Designing a minibinder against a bacterial PIN domain protein

This site on a bacterial PIN domain-containing protein poses a mixed chemical problem. Its helices expose greasy side chains next to charged ones, and its loops offer backbone groups that need hydrogen-bond partners. A binder has to cover the nonpolar surface without leaving those polar groups buried and unpaired. All structures and effects on binding described here come from computation, not from experiment.

The target sequence is: MVEYPFKVICDTSIYIPFINQGIAHPAIFDEAVTPVLYMSSVVLSELYSGAHDNRSIKLLDKIYYTFQDLGRLIVPNDSDWRQTGGIIAKLKKKYGFEAKYLARIQNDILIACSARKIGAFIVTQNKKDFQRIKEFVDFRIYYL

The starting binder, 75 residues long, is: RKYYIKFDDDDDDDDDDDLEIIVVLLAFKLDPNDKNKKYVDKKFKKIYKKVEKKNKKSPYFKNLKKFYKKWKRLR

Computed backbone of the complex, before any changes:
Amino acid sequence: MVEYPFKVICDTSIYIPFINQGIAHPAIFDEAVTPVLYMSSVVLSELYSGAHDNRSIKLLDKIYYTFQDLGRLIVPNDSDWRQTGGIIAKLKKKYGFEAKYLARIQNDILIACSARKIGAFIVTQNKKDFQRIKEFVDFRIYYL
Amino acid sequence: RKYYIKFDDDDDDDDDDDLEIIVVLLAFKLDPNDKNKKYVDKKFKKIYKKVEKKNKKSPYFKNLKKFYKKWKRLR
Repeated sequence: MVEYPFKVICDTSIYIPFINQGIAHPAIFDEAVTPVLYMSSVVLSELYSGAHDNRSIKLLDKIYYTFQDLGRLIVPNDSDWRQTGGIIAKLKKKYGFEAKYLARIQNDILIACSARKIGAFIVTQNKKDFQRIKEFVDFRIYYL
Repeated sequence: RKYYIKFDDDDDDDDDDDLEIIVVLLAFKLDPNDKNKKYVDKKFKKIYKKVEKKNKKSPYFKNLKKFYKKWKRLR
């Protein structure tokens, strides 16, 4: 089990401390465990939305093209979008969430669908939102 | 959800090595079944030798040094 790499998708909350301050989550860097990191195009979009100078954009461009060249950039397809819409409807029906919250969690749902599709663990500092999504789609959350 | 990236806002151009180190640490993970294994190993060696010559004390270099040692043991 430990000898075979497993796949992870980190959300934006993991990348920001690493990029800004060098604070590496164990899923990015761990001497004992070497997971294979896949980049979500949804996460990449969120990172670009926070990049306001040329050097930050240059970094994100290099990340984007490198993950693309390695075949580790995951892009939601039409089935993922369809499933995401269905999960939003279920969340609205069960919990009565306002549209503002549902729009905010849409990206997390897309990321979870991508994790399920490739058998990856989600790595996040915001586990509660993903735990709520997990009521409607079976994916794994990395707990370290 | 407001995200801000502050990747070294100094105007010093010698920090491009940190950019390359970050990319390697994120993207060039060990996977024994990866068809890209040879490319990953070659890229690690190139970047490590470049940064080692500068004796850089970047926080990212410490992580790269540890990861490269592990990579060499697994080969």

The binder meets the target with an N-terminal loop and three helices. Each design adds mutations to the template, meaning the best design so far, and they are carried forward only if the result ranks higher.

The first design is Phe7Asp + Pro32Ala. Binder Phe7, in the N-terminal loop, lies against target Ile19, Arg55 and Leu59, while Pro32, in the loop after helix 1, touches target Pro5. The design is predicted to bind far worse. No reliable pose emerges, so the cause is uncertain, but putting a carboxylate among nonpolar side chains is plausibly costly.

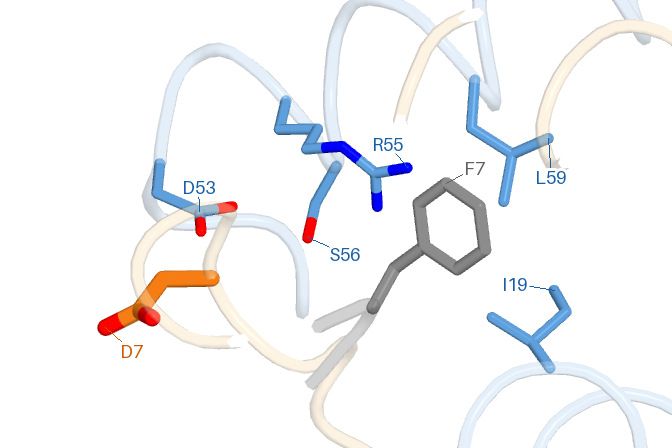
Phe7Asp is laid onto the earlier pose near target Ile19, Arg55 and Leu59, with the old side chain gray, the new one orange and target residues blue. Dashes in these pictures mark polar contacts in a single prediction; some don't hold up in repeat predictions, and the text doesn't count them.

In Arg1Met + Leu25Phe + Lys29Tyr, the original Arg1 forms salt bridges with target Glu46 and Asp108. On binder helix 1, Leu25 touches target Phe18 and Phe29, and Lys29 hydrogen-bonds to the backbone of target Ile28. This combination ranks far lower, and the complex cannot be modelled with confidence. Lost charge pairing or crowding by the new rings could be responsible.

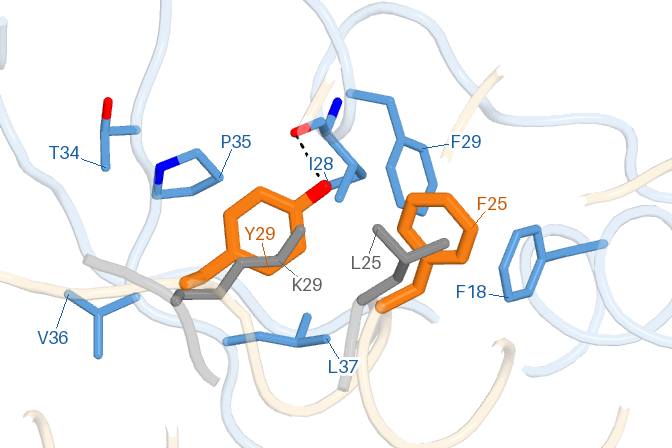
Lys29Tyr and Leu25Phe are shown with target Phe18, Ile28, Phe29 and Leu37.

Phe67Ser replaces a ring on binder helix 3 that rests on target Phe29 and Thr34. Predicted binding is about the same, and the template stays. The serine only grazes target Phe29, while binder Asn63 gains a hydrogen bond to the backbone of target Gly22. Either the ring contributes little or the new bond offsets its loss.

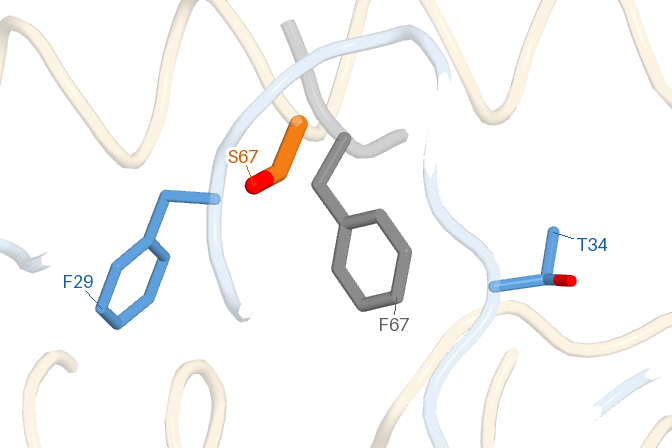
Phe67Ser is shown beside target Phe29 and Thr34.

Asp16Glu + Asn33Asp alters a helix 1 residue paired with target Lys58 and another with no steady target contact. The design is predicted to bind better and becomes the template. Glu16 forms salt bridges with both Arg55 and Lys58 of the target. Its extra methylene probably supplies the reach, although Asn33Asp may also contribute.

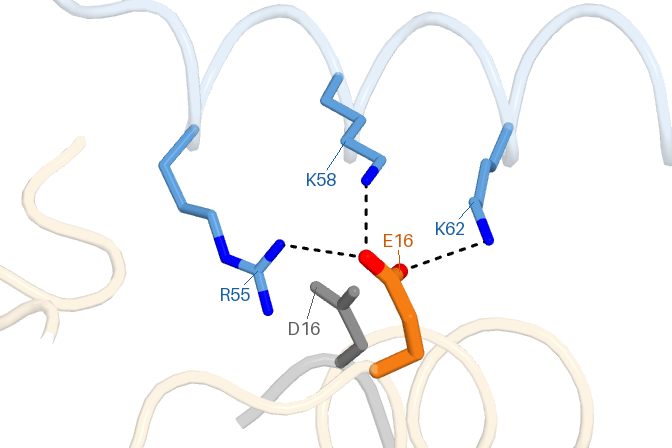
Asp16Glu is shown with target Arg55, Lys58 and Lys62.

Next comes Tyr3Val + Asp14Asn. Binder Tyr3 lies against target Thr12, Ile16 and Glu46, whereas Asp14 has no steady partner. The result is expected to be a weaker binder. Val3 keeps those neighbours and adds target Gly50, but binder Ile5 and Leu26 lose some packing. The smaller side chain may fill the space less well, or the lost negative charge may matter.

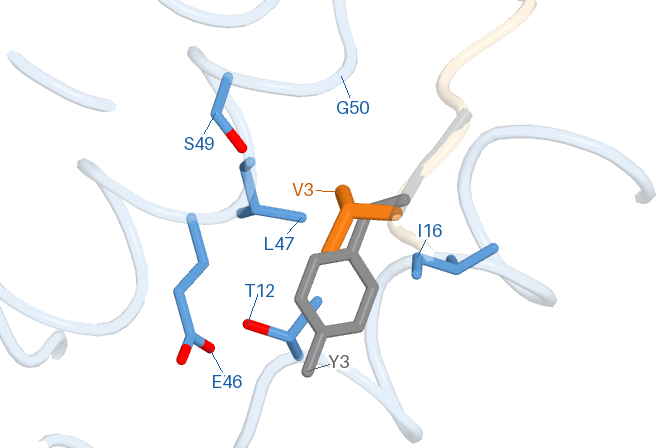
Tyr3Val is shown among target Thr12, Ile16, Glu46 and Gly50.

Asn36Tyr + Pro59Leu changes a helix 2 residue touching target Leu70 and a helix 3 residue touching target Gln21. The pair is predicted to weaken binding greatly, and no dependable pose is found. Tyrosine may be too bulky here, or proline's constrained backbone may help position helix 3.

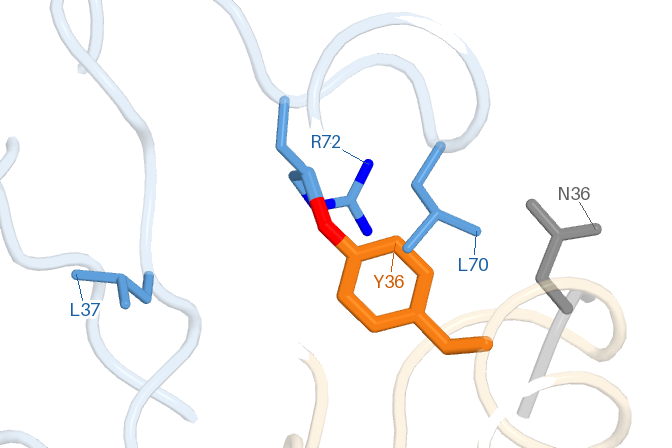
Asn36Tyr is shown near target Leu37, Leu70 and Arg72.

Asn36Gln, on its own, lengthens the same amide beside target Leu70. It ranks lower. Gln36 still touches that leucine, and binder Lys29 gains hydrogen bonds, but binder Val23 and Leu26 lose packing. A larger residue at position 36 may disturb the seating of helix 1, which would also fit the tyrosine result.

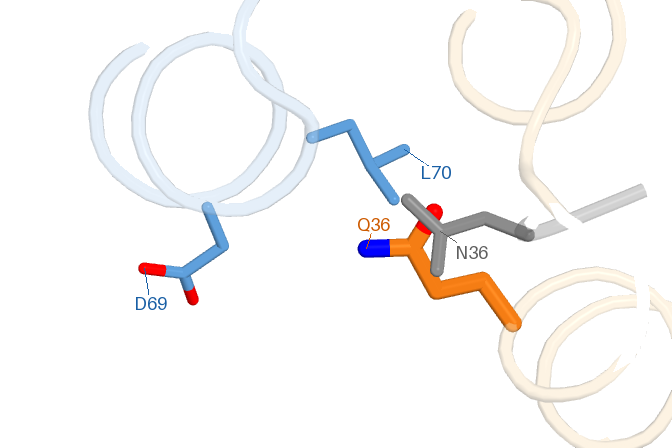
Asn36Gln is shown beside target Asp69 and Leu70.

Tyr60His exchanges a helix 3 ring that touches target Ile19 and Gly22 and hydrogen-bonds to the former's backbone. This mutation is predicted to strengthen binding and joins the template. His60 keeps the hydrogen bond and packing with target Ile19, which binder Ile22 now reaches too. A smaller ring that can still donate a hydrogen bond may let its neighbours settle closer.

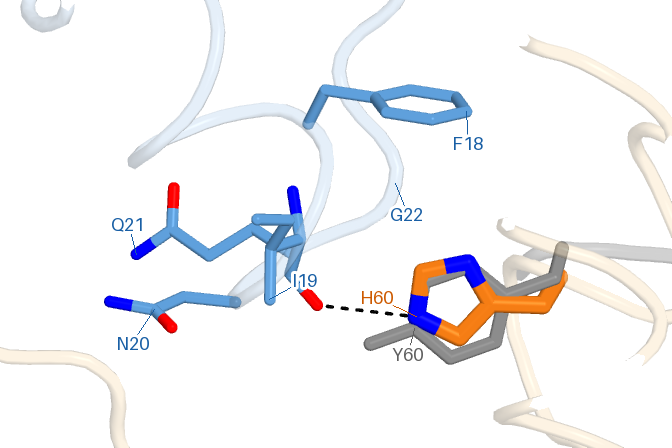
Tyr60His is shown with target Phe18, Ile19 and Gly22.

In Phe7Leu + Leu30Ala + Asp34Glu, Phe7 starts against target Ile19, Arg55, Ser56 and Leu59, Leu30 contacts target Thr34, and binder Asp34 has no steady partner. The design ranks higher, so all three mutations are kept. Leu7 retains most of the ring's contacts, and Glu34 stays unengaged. Ala30 sits against target Phe67 and Arg72, hydrogen-bonding to the latter through its backbone, while binder Lys29 pairs backbones with target Leu37. The end of helix 1 may fit better with a small residue, though no mutation can be credited alone.

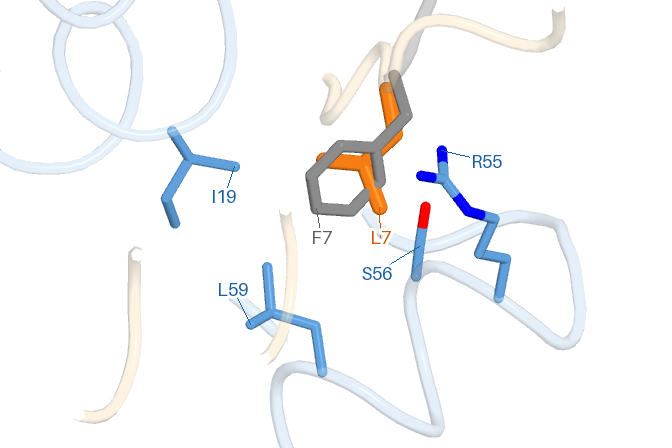
Phe7Leu is shown among target Ile19, Arg55, Ser56 and Leu59.

Lys6Asn + Ala27Gly changes a loop residue whose backbone bonds to target Asn20 and a helix 1 residue that brushes target Thr66 and Leu70. It is expected to be a much weaker binder. Asn6 keeps the bond, Gly27 lies loosely near target Pro35, Val36 and Leu37, and binder Asp8 loses its backbone bond to target Arg55. These contacts hardly explain so large a drop, but flexible glycine may destabilize the helix.

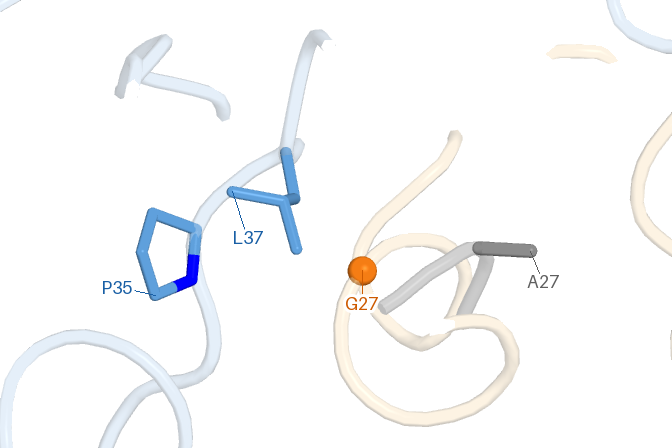
Ala27Gly is shown near target Pro35 and Leu37, with the old binder laid onto the new pose.

Ile5Pro + Asp18Glu + Ile22Leu follows. Binder Ile5 shares a backbone hydrogen bond with target Gly50 and touches target Ser56 and Leu60. Asp18 grazes target Arg55, and Ile22 covers target Phe18, Ile19 and Leu59. The design is predicted to bind far worse. The pose shifts, Pro5 has no steady contact, and neighbouring Tyr4 lets go of target Asn20 and His52, although Glu18 gains a salt bridge to target Arg55. Proline lacks a backbone NH and restricts the chain, which could dislodge the loop.

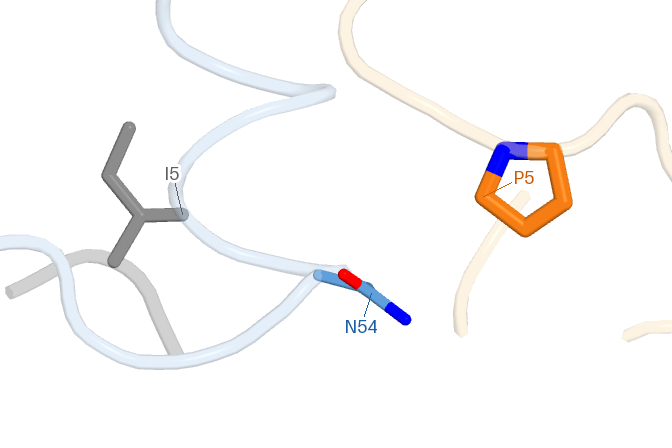
Ile5Pro is shown near target Asn54, with the old binder laid onto the new pose.

Ile22Trp + Pro59Gln + His60Met alters the same isoleucine, the proline against target Gln21 and Gly22, and the histidine bonded to target Ile19. It ranks far lower, with no trustworthy pose. Tryptophan may overfill the space, and methionine cannot donate histidine's hydrogen bond, but neither effect can be separated from losing the proline.

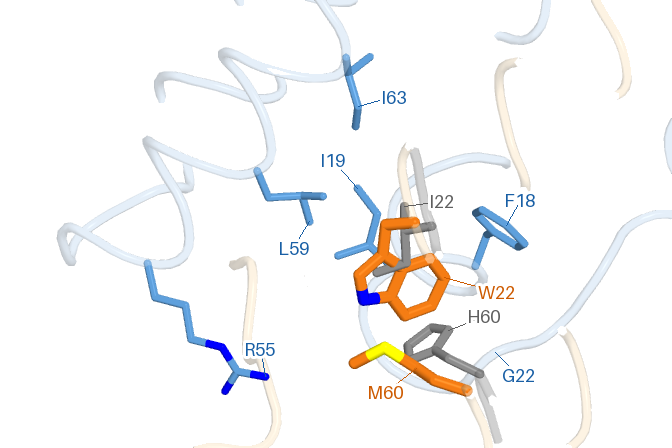
Ile22Trp and His60Met are shown with target Phe18, Ile19, Gly22 and Leu59.

Glu16Asp + Pro59Ser shortens the acid paired with target Lys58 and replaces the proline beside target Gln21 and Gly22. Together they are predicted to weaken binding sharply. Asp16 keeps the salt bridge, but Ser59 only skims target Gln21, and binder Asp15 and Leu19 lose contacts with target Arg55 and Lys58, respectively. Both shorter reach and a looser helix 3 are plausible causes.

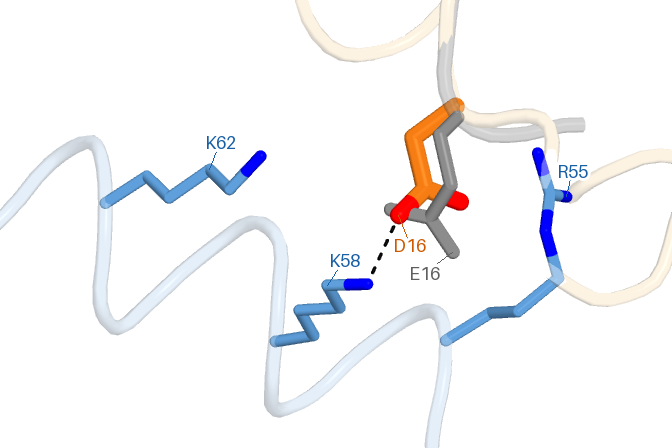
Glu16Asp is shown with target Arg55, Lys58 and Lys62.

Pro32Ala + Lys72Leu involves a loop residue and a helix 3 residue, neither in steady contact with the target in this template. The design is expected to be a stronger binder and becomes the template. Ala32 now touches target Leu70, while Leu72 remains unengaged. Binder Tyr3 gains a hydrogen bond to target Asn126, and binder Leu26 regains target Leu37. Removing proline may let the loop settle. The result also points to Phe7Asp as the likelier problem in the first design, although the template has since changed.

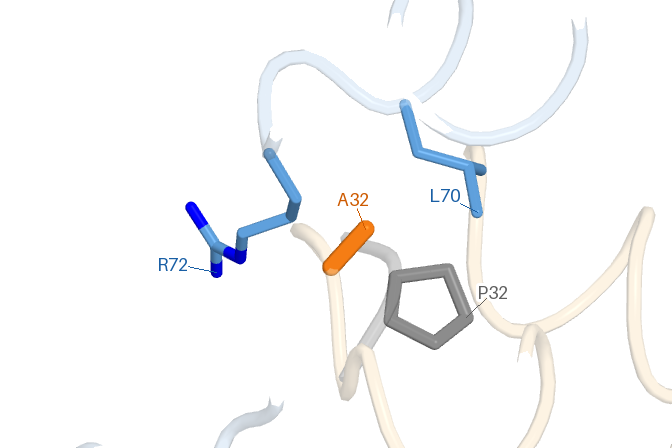
Pro32Ala is shown near target Leu70 and Arg72.

In Tyr3Lys + Lys29Tyr, the original Tyr3 contacts target Thr12, Ser13, Ile16 and Asn126, and Lys29 hydrogen-bonds to the backbones of target Ile28 and Leu37. The pair ranks lower. Lys3 makes only glancing contacts, while Tyr29 packs broadly but loses the bond to target Ile28. The added packing apparently fails to repay these losses.

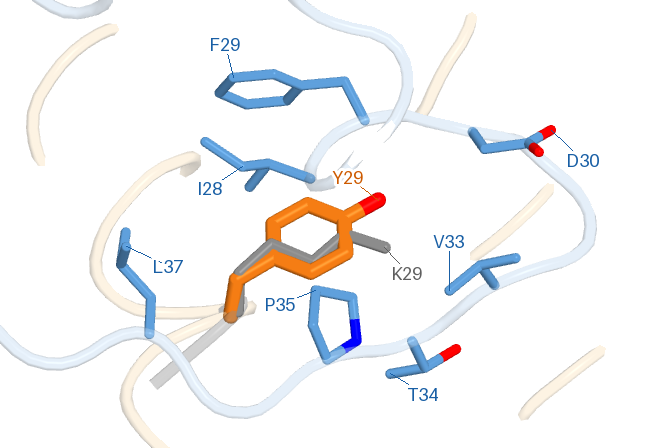
Lys29Tyr is shown among target Ile28, Phe29, Thr34, Pro35 and Leu37.

Tyr3Lys + Lys6His + Leu25Val changes that same tyrosine, the residue whose backbone bonds to target Asn20, and a leucine on target Phe18. The design is predicted to bind worse. His6 keeps its bond and Val25 touches target Phe18 and Phe29, but Lys3 again makes little contact, and binder Arg1 loses its salt bridge to target Asp108. Shared with the previous design, Tyr3Lys is the leading suspect.

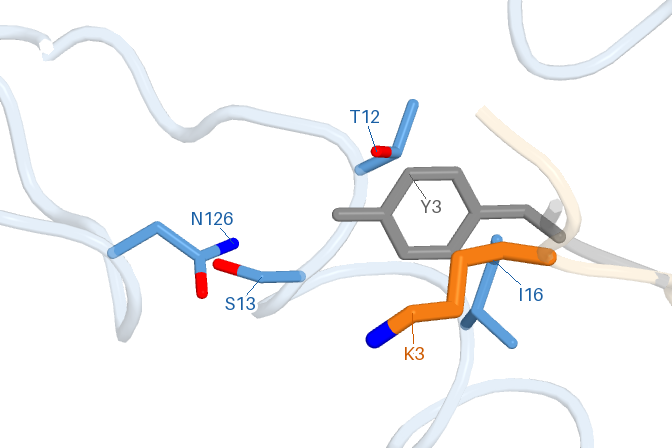
Tyr3Lys is shown with target Thr12, Ser13, Ile16 and Asn126.

Tyr3His + Leu26Trp replaces the tyrosine bonded to target Asn126 and a helix 1 leucine nestled among target Tyr15, Phe18, Leu37, Ile63 and Phe67. It ranks far lower. The pose shifts, His3 keeps only target Ile16, and Trp26 has no steady contact. The indole is probably too large for the pocket that leucine fills.

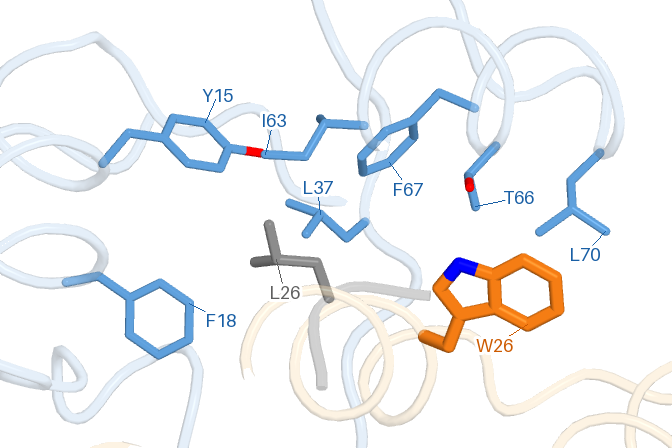
Leu26Trp is shown with target Tyr15, Phe18, Leu37, Ile63 and Phe67.

The best design overall carries Phe7Leu + Asp16Glu + Leu30Ala + Pro32Ala + Asn33Asp + Asp34Glu + Tyr60His + Lys72Leu. It is predicted to bind far better than the start, and its interface is modelled with confidence.

Its sequence is: RKYYIKLDDDDDDDDEDDLEIIVVLLAFKADADEKNKKYVDKKFKKIYKKVEKKNKKSPHFKNLKKFYKKWLRLR

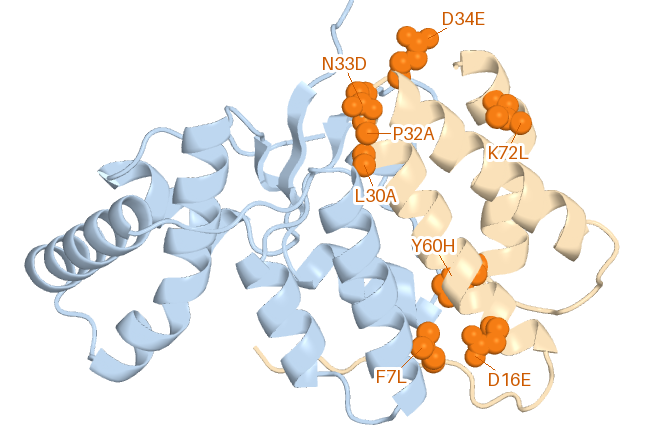
The final complex is shown with the target pale blue, the binder pale orange and side chains that differ from the start as orange spheres.

Against this target, the predictions favor a binder helix with moderately sized aliphatic side chains, Leu19, Ile22, Val23 and Leu26, over the nonpolar surface around target Phe18, Leu59 and Ile63. Beside them, they favor acids facing target Arg55 and Lys58, including glutamate at binder position 16. In the N-terminal loop, the preferred pattern is Arg1 near the target's acids, Tyr3 for packing and hydrogen bonding, nonpolar residues at 5 and 7, and a backbone able to bond with target Asn20 and Gly50. Further along the binder, it is Lys29 as a hydrogen-bond donor, alanines at 30 and 32, Asn36, Pro59 and His60.

The predictions argue against tryptophan at binder positions 22 or 26, charge at 7, proline at 5, glycine at 27, larger residues at 36, and replacing Tyr3 or Pro59. Of these preferences, only histidine over tyrosine at 60 and asparagine over glutamine at 36 rest on single mutations. The others are inferred from combined changes and modelled contacts.